Student: A cysteine sits among small alanines on one helix of this site in Sphingobacterium thiamine-phosphate synthase. How does an 80-residue minibinder cover it?

The target is MIIALTAEETVVGELEIIPALFEQGLDLLHLRKYHFTDAQMCRYIASIGEQYHSRLVLHSHPHLSAALGIYRVHINEQRRSRGLFDKQFANCICSTSVHQIQKFNTLEDCWDYAFLSPVFPSISKSGYGERDTVLDQLAFRSNFNVNLIALGGITATNCLLALQAGVDGIALLGSLWCQPDPIQNFILCKETLSQDYNIFHRG

The starting binder is MRSREEKIAFIKDFFEKNGLNPKDLFGEDYDPDDMNEDSFEVFLIVMKFAVRNRPIFKGFSQERKDEIIEQLEEFEKEKQ

Folding the sequences together gives this model.
Amino acid sequence: MIIALTAEETVVGELEIIPALFEQGLDLLHLRKYHFTDAQMCRYIASIGEQYHSRLVLHSHPHLSAALGIYRVHINEQRRSRGLFDKQFANCICSTSVHQIQKFNTLEDCWDYAFLSPVFPSISKSGYGERDTVLDQLAFRSNFNVNLIALGGITATNCLLALQAGVDGIALLGSLWCQPDPIQNFILCKETLSQDYNIFHRG
Amino acid sequence: MRSREEKIAFIKDFFEKNGLNPKDLFGEDYDPDDMNEDSFEVFLIVMKFAVRNRPIFKGFSQERKDEIIEQLEEFEKEKQ
């Protein structure tokens, strides 16, 4: 399973690129645009062909689910931890995020999948602290009732390593949008994972 | 430019006139009286999309769907 997230900032041509990614075999797209108003998000979704709407996940604007008829929603770690998963999502397919495998292991089976991040380092300039990656924590996975999706620093060169470490899928963000030719970047990741036949054809 | 009160009245009349329950489309917590400029634009976009695509409109004739679209578009075209 290959998932993508939108970049927070507008990417030139992204509305043409999204359909091409789906036609190349993208499974799901998380719509993560925290600076959008509700109307901006609705216009964005309306510009994505309706044949793709069942594969969209409302990430930044889950409250639009009923209005848009889009029933895949993302509940972030902060909202999940505060018990803010409410009745409006009772008929939704829900995803969430975790940052430690111990938190992933505690997830109930009401979650379709969860992002575990960051699996690989990203380029981050900071004068303080190190950003801990969680790749090595995958050996301690004990929950197989929820799909585990690797996020953070995933590229064509490391995506197979994440899969071999025991994830059920990968999520692309920076390697997709922050590099030239997002469609080619996706194809490279997909082709790298296709060298392990059991992943793409067993479903 | 239409007032907030005119927009609220349009939303309420629109659902009544067309025999639609707003909660079927916008959820149990939808309240036209909480309308602001952003949510009014959401209403217009969502209703035009829903008439074409949502299953609850599958039994509507094309003429009825076109009338709904005209209502929305005529209200949008009013100038300040």

Tutor: The binder's third helix lies across that target residue, Cys42, while its second helix and a loop reach the area around target Ala67. Every structure and outcome here is a computer prediction, with nothing measured.

Student: The first round mutates the binder with E41W/V42F. Glu41 touches target Ala39 and forms a salt bridge with Arg43, while Val42 rests against target Asp38, Ala39 and Cys42. What happens?

Tutor: Predicted affinity falls sharply, and the binder has no reliable placement. Tryptophan cannot keep the salt bridge, and two large rings probably crowd this surface.

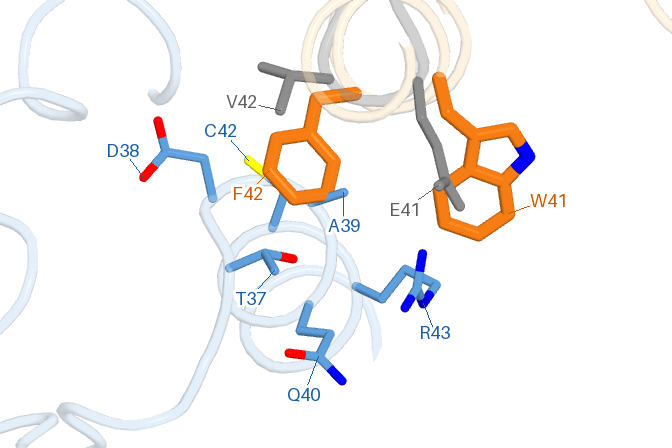
E41W/V42F overlaid on the earlier pose near target Ala39, Cys42 and Arg43, with old side chains gray, new ones orange and target residues blue. Throughout, dashed lines are the polar contacts of just the one model drawn; only those that persist from model to model count as bonds in the text.

Student: What about D38L/N53F? Binder Asp38 hydrogen-bonds to target Thr37 and the Ala39 backbone, close to the like charge of the target's own Asp38. Binder Asn53 hydrogen-bonds to target Glu50.

Tutor: The pair is expected to reduce affinity greatly, and the pose becomes uncertain. Neither new side chain can hydrogen-bond, which may outweigh any relief of charge repulsion.

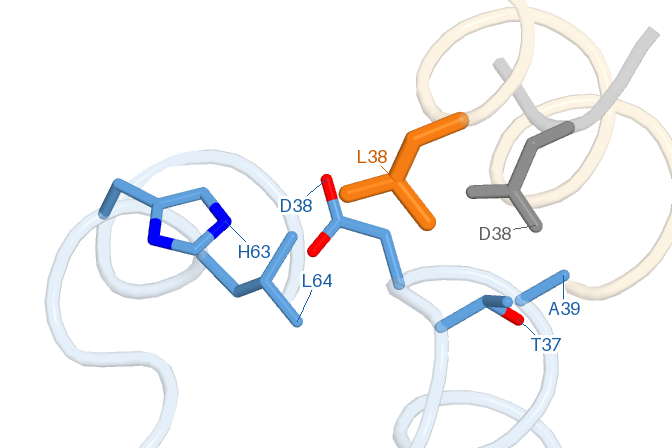
D38L overlaid on the earlier pose near target Thr37, Asp38 and Ala39.

Student: And A9E/N53H? Binder Ala9 has no steady target contact, and Asn53 has that bond to target Glu50.

Tutor: Predicted affinity rises greatly, making this the best design so far. Binder His53 lies against target Glu50, and binder Arg54 gains contact with target Leu68. The ring may offer a broader surface, but Glu9, though off the interface, could also contribute.

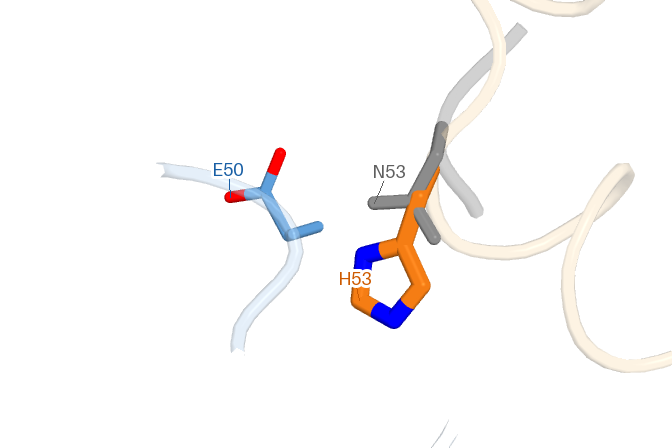
N53H beside target Glu50.

Student: From there, I45T/V46F. Binder Ile45 covers target Cys42 and Arg43, and binder Val46 meets target Ala67.

Tutor: A large fall in predicted affinity follows, with no dependable pose. Threonine likely gives up hydrophobic coverage, while phenylalanine may be too bulky for the valine's place.

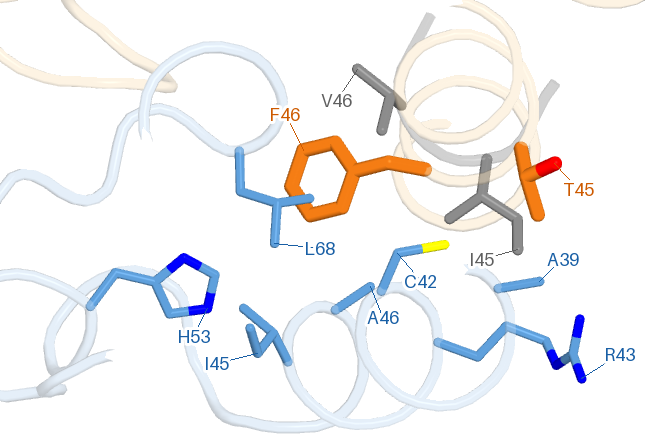
I45T/V46F near target Cys42, Arg43, Ala46 and Leu68.

Student: How does D13K/S39G/F49L fare? Of these binder residues, only Phe49 steadily touches the target, at its Glu50 and His53.

Tutor: It is expected to enhance affinity, and all three mutations carry forward. Binder Leu49 settles against target Ala46, while binder Arg54 loses its contact with target Leu68. Leucine may fit that helix face better, though Lys13 and Gly39, still without steady contacts, cannot be discounted.

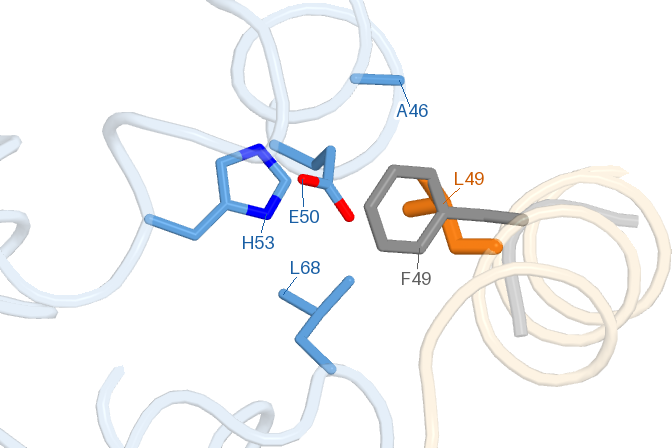
F49L near target Ala46, Glu50 and His53.

Student: Then F26I/V42L. Binder Phe26 leans on target Ala67, and Val42 sits by target Cys42.

Tutor: Predicted affinity drops steeply, and the docking is unresolved. Both positions stay hydrophobic, so shape probably matters: isoleucine may fall short of the ring's reach, or leucine may overfill the valine's space.

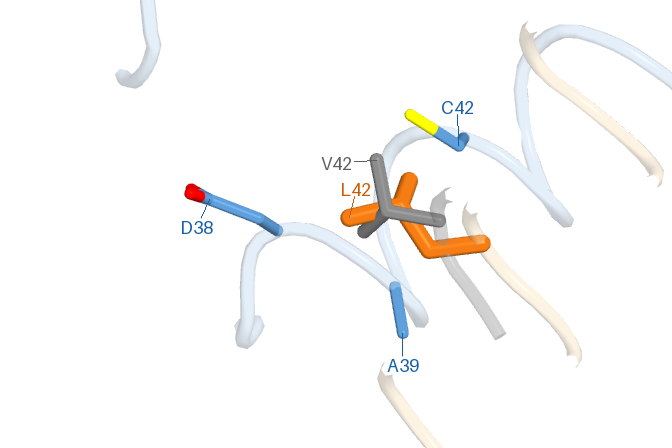
V42L near target Asp38, Ala39 and Cys42.

Student: What of R2K/H53N/R54K? In the best design so far, binder Arg2 has no steady contact, and binder His53 touches and hydrogen-bonds to target Glu50. Binder Arg54 lies against target Gly69 and hydrogen-bonds to Tyr71 and the backbones of Ala66 and Ala67.

Tutor: These are expected to reduce affinity greatly. Asn53 retains just the hydrogen bond, and Lys54 only the bond to target Ala66. Binder Leu49 shifts from target Ala46 to Glu50, and binder Arg52 gains a salt bridge with that glutamate. Lysine's single amino group likely cannot replace arginine's branched set of donors, though losing the histidine may matter too.

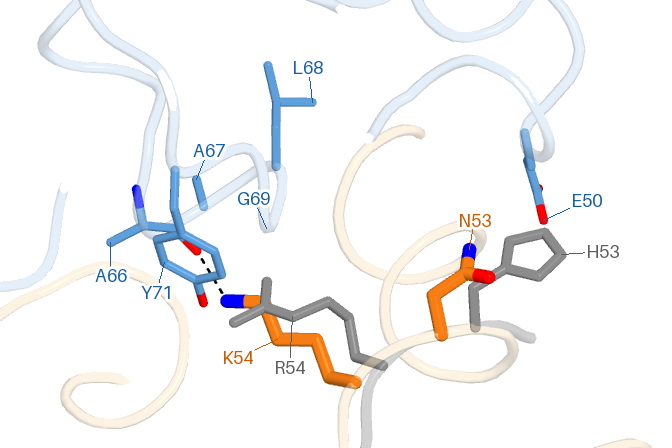
H53N/R54K near target Glu50, Ala66, Ala67 and Tyr71.

Student: Next, V42Q/L49Y, where binder Val42 meets target Asp38, Ala39 and Cys42, and Leu49 meets target Ala46.

Tutor: Predicted affinity falls a long way, and no trustworthy complex emerges. Both replacements are larger and more polar, which probably suits these close, largely nonpolar contacts poorly.

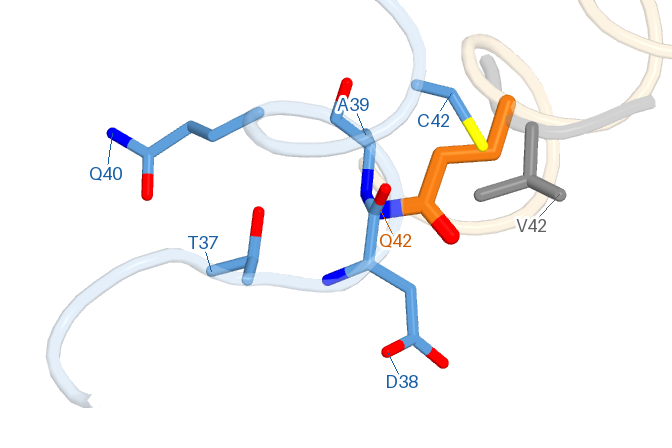
V42Q overlaid on the earlier pose near target Asp38, Ala39 and Cys42.

Student: And E28D/E78M? Binder Glu28 is in a loop and Glu78 in the fourth helix, neither in steady contact with the target.

Tutor: Predicted affinity rises, and both join the best design so far. The new residues have no steady contacts either, so the interface does not explain the gain.

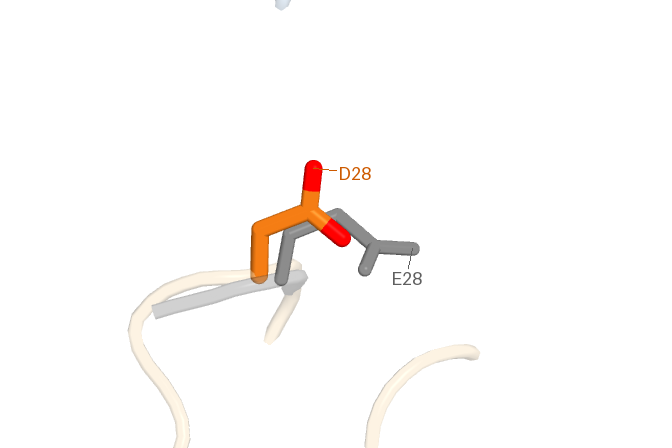
E28D, with no target residue close enough to be drawn.

Student: What about L25I/R54K? Binder Leu25 makes a backbone-to-backbone hydrogen bond with target Ala67, and Arg54 has its network around target Ala66, Ala67 and Tyr71.

Tutor: This pair is expected to reduce affinity. Ile25 only grazes target Ala66 and Ala67, and Lys54 again bonds to Ala66 alone. Both mutations seem to loosen the hold on the same stretch of target backbone.

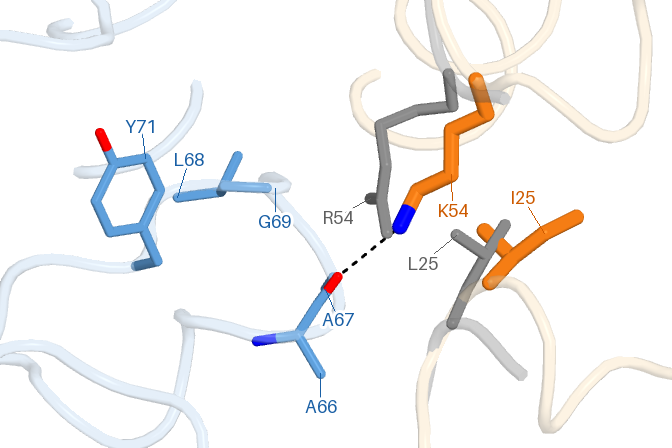
L25I/R54K near target Ala66, Ala67, Gly69 and Tyr71.

Student: Now D38L/E41D/V46S. Binder Asp38 bonds to target Thr37 and Ala39, Glu41 pairs with target Arg43, and Val46 touches target Ala67.

Tutor: The loss in predicted affinity is large, and the binder's position is unclear. Leucine lacks the hydrogen-bonding groups, the shorter aspartate may not reach the arginine, and serine offers little hydrophobic surface. Any of these could be responsible.

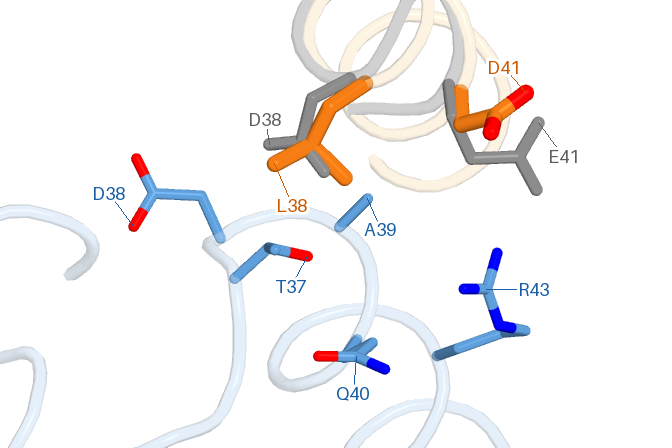
D38L/E41D overlaid on the earlier pose near target Thr37, Ala39 and Arg43.

Student: How about L25A/D38R? Binder Leu25 has its backbone bond to target Ala67, and binder Asp38 sits by target Thr37, Asp38 and Ala39.

Tutor: Predicted affinity plunges, leaving no credible pose. Arginine could in principle attract the target's aspartate, but it cannot accept a hydrogen bond from the Ala39 backbone. Alanine may also give the binder's second helix less support.

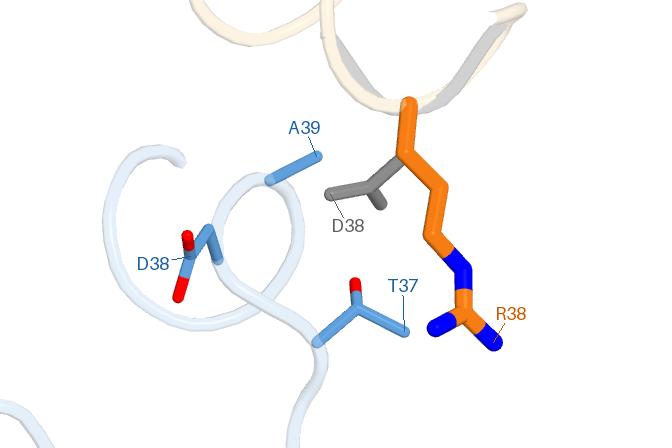
L25A/D38R's arginine overlaid on the earlier pose near target Thr37, Asp38 and Ala39.

Student: And M35Q/R54K? Binder Met35, in a loop, has no steady contact, whereas Arg54 reaches target Ala66, Ala67, Gly69 and Tyr71.

Tutor: Together they are expected to reduce affinity greatly. Lys54 keeps only the Ala66 bond, and binder Leu25 and Phe26 both lose target Ala67. Gln35 stays off the interface, so perhaps the methionine helps position the second helix from within the binder.

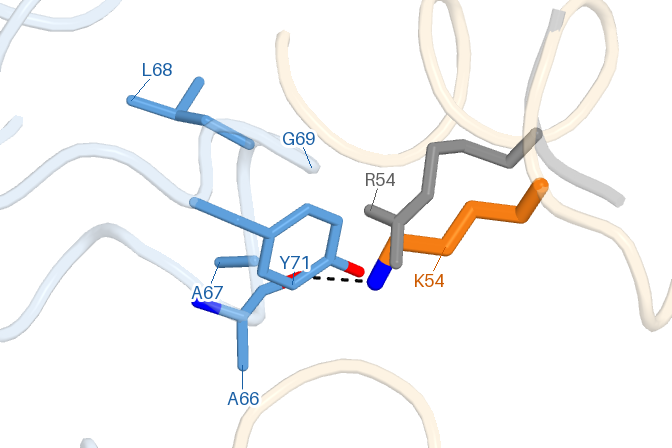
R54K near target Ala66, Ala67, Gly69 and Tyr71.

Student: What does D38E/I45V/R54I do? Binder Asp38 bonds to target Thr37 and Ala39, Ile45 covers target Cys42 and Arg43, and Arg54 bonds around target Ala67.

Tutor: Predicted affinity falls heavily, with the arrangement left in doubt. Glutamate may overshoot the aspartate's partners, valine covers less surface, and isoleucine has no side-chain donors. Their shares cannot be separated.

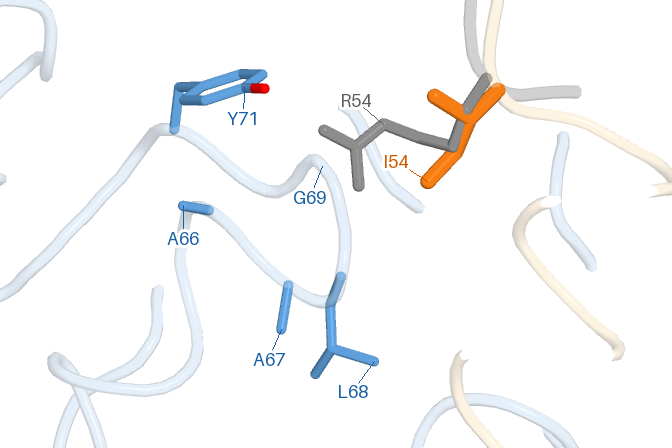
R54I near target Ala66, Ala67, Gly69 and Tyr71.

Student: Then L25Q/R54D. Binder Leu25 and Arg54 both hydrogen-bond to the backbone of target Ala67.

Tutor: Here predicted affinity falls steeply. Gln25 preserves the backbone bond, which needs no particular side chain, but Asp54 has no lasting target contact. A short acid is probably ill suited to the backbone carbonyl oxygens that arginine can bind.

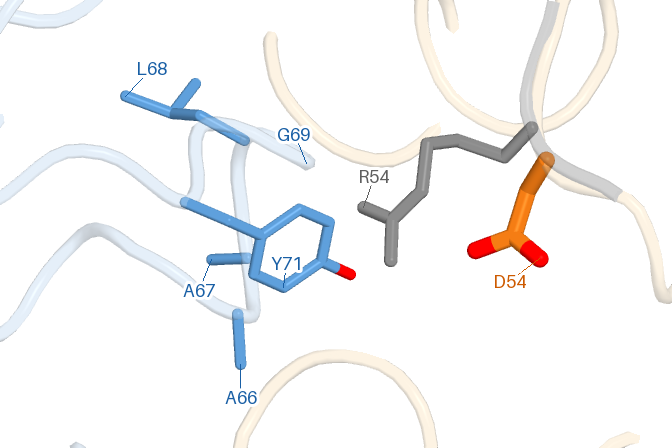
R54D near target Ala66, Ala67, Gly69 and Tyr71.

Student: What about D38E/L49S/R54F? Binder Asp38 engages target Thr37 and Ala39, Leu49 touches target Ala46, and Arg54 spans target Ala66 to Tyr71.

Tutor: They are expected to reduce affinity by a wide margin, and no binding mode is well supported. Serine likely leaves a gap over target Ala46, phenylalanine cannot supply arginine's hydrogen bonds, and glutamate may again be too long.

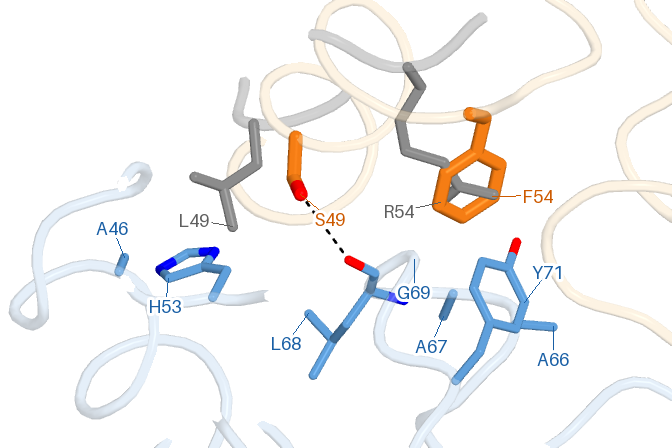
L49S/R54F near target Ala46, Ala66, Ala67 and Tyr71.

Student: And R52L/R54L? Binder Arg52 now has a salt bridge with target Glu50, and Arg54 has its hydrogen bonds and its contact with target Gly69.

Tutor: Predicted affinity falls sharply. Leu52 has no steady contact, and Leu54 merely rests against target Gly69, although binder Leu25 gains contact with target Ala67. Nonpolar contact apparently does not compensate for the lost polar bonds.

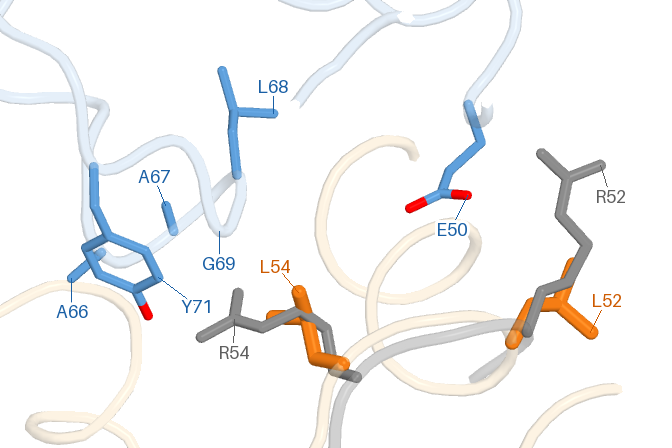
R52L/R54L near target Glu50, Ala66, Ala67, Gly69 and Tyr71.

Student: Which design comes out best overall?

Tutor: The one carrying A9E/D13K/E28D/S39G/F49L/N53H/E78M. Its modelled interface is confident, and its predicted affinity is far above that of the start.

Its sequence is MRSREEKIEFIKKFFEKNGLNPKDLFGDDYDPDDMNEDGFEVFLIVMKLAVRHRPIFKGFSQERKDEIIEQLEEFEKMKQ

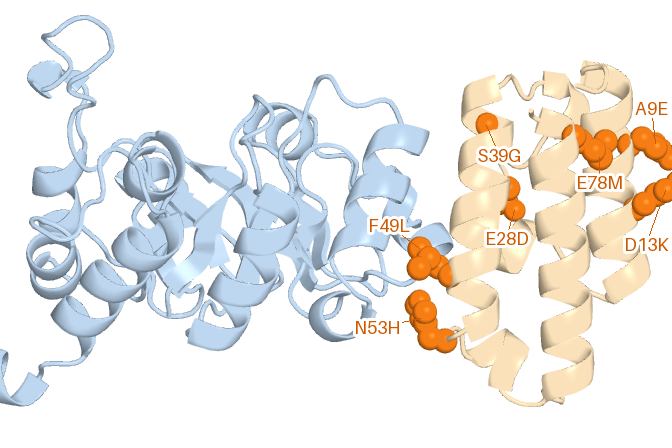
The final complex, with the target pale blue, the binder pale orange and side chains that differ from the start as orange spheres.

Student: So what does this target want from a binder?

Tutor: The predictions favor a closely fitted hydrophobic strip: binder Val42 and Ile45 over target Cys42, Leu49 against target Ala46, and Val46 and Phe26 against target Ala67, where binder Leu25 adds a backbone bond.

Around that strip they favor specific polar partners. Binder Asp38 bonds to target Thr37 and Ala39 despite the nearby like charge, and binder Glu41 pairs with target Arg43. Binder Arg52 and His53 meet target Glu50, while binder Arg54 donates hydrogen bonds to the target's Ala66 and Ala67 backbone and also bonds to Tyr71.

Mutations always came in groups, so each preference is an inference. Still, predicted affinity falls in every variant that replaces binder Asp38, Val42 or Arg54, even conservatively. The predictions argue against enlarging the strip's valines, making the strip polar, or trading the surrounding hydrogen bonds and salt bridges for hydrophobic bulk.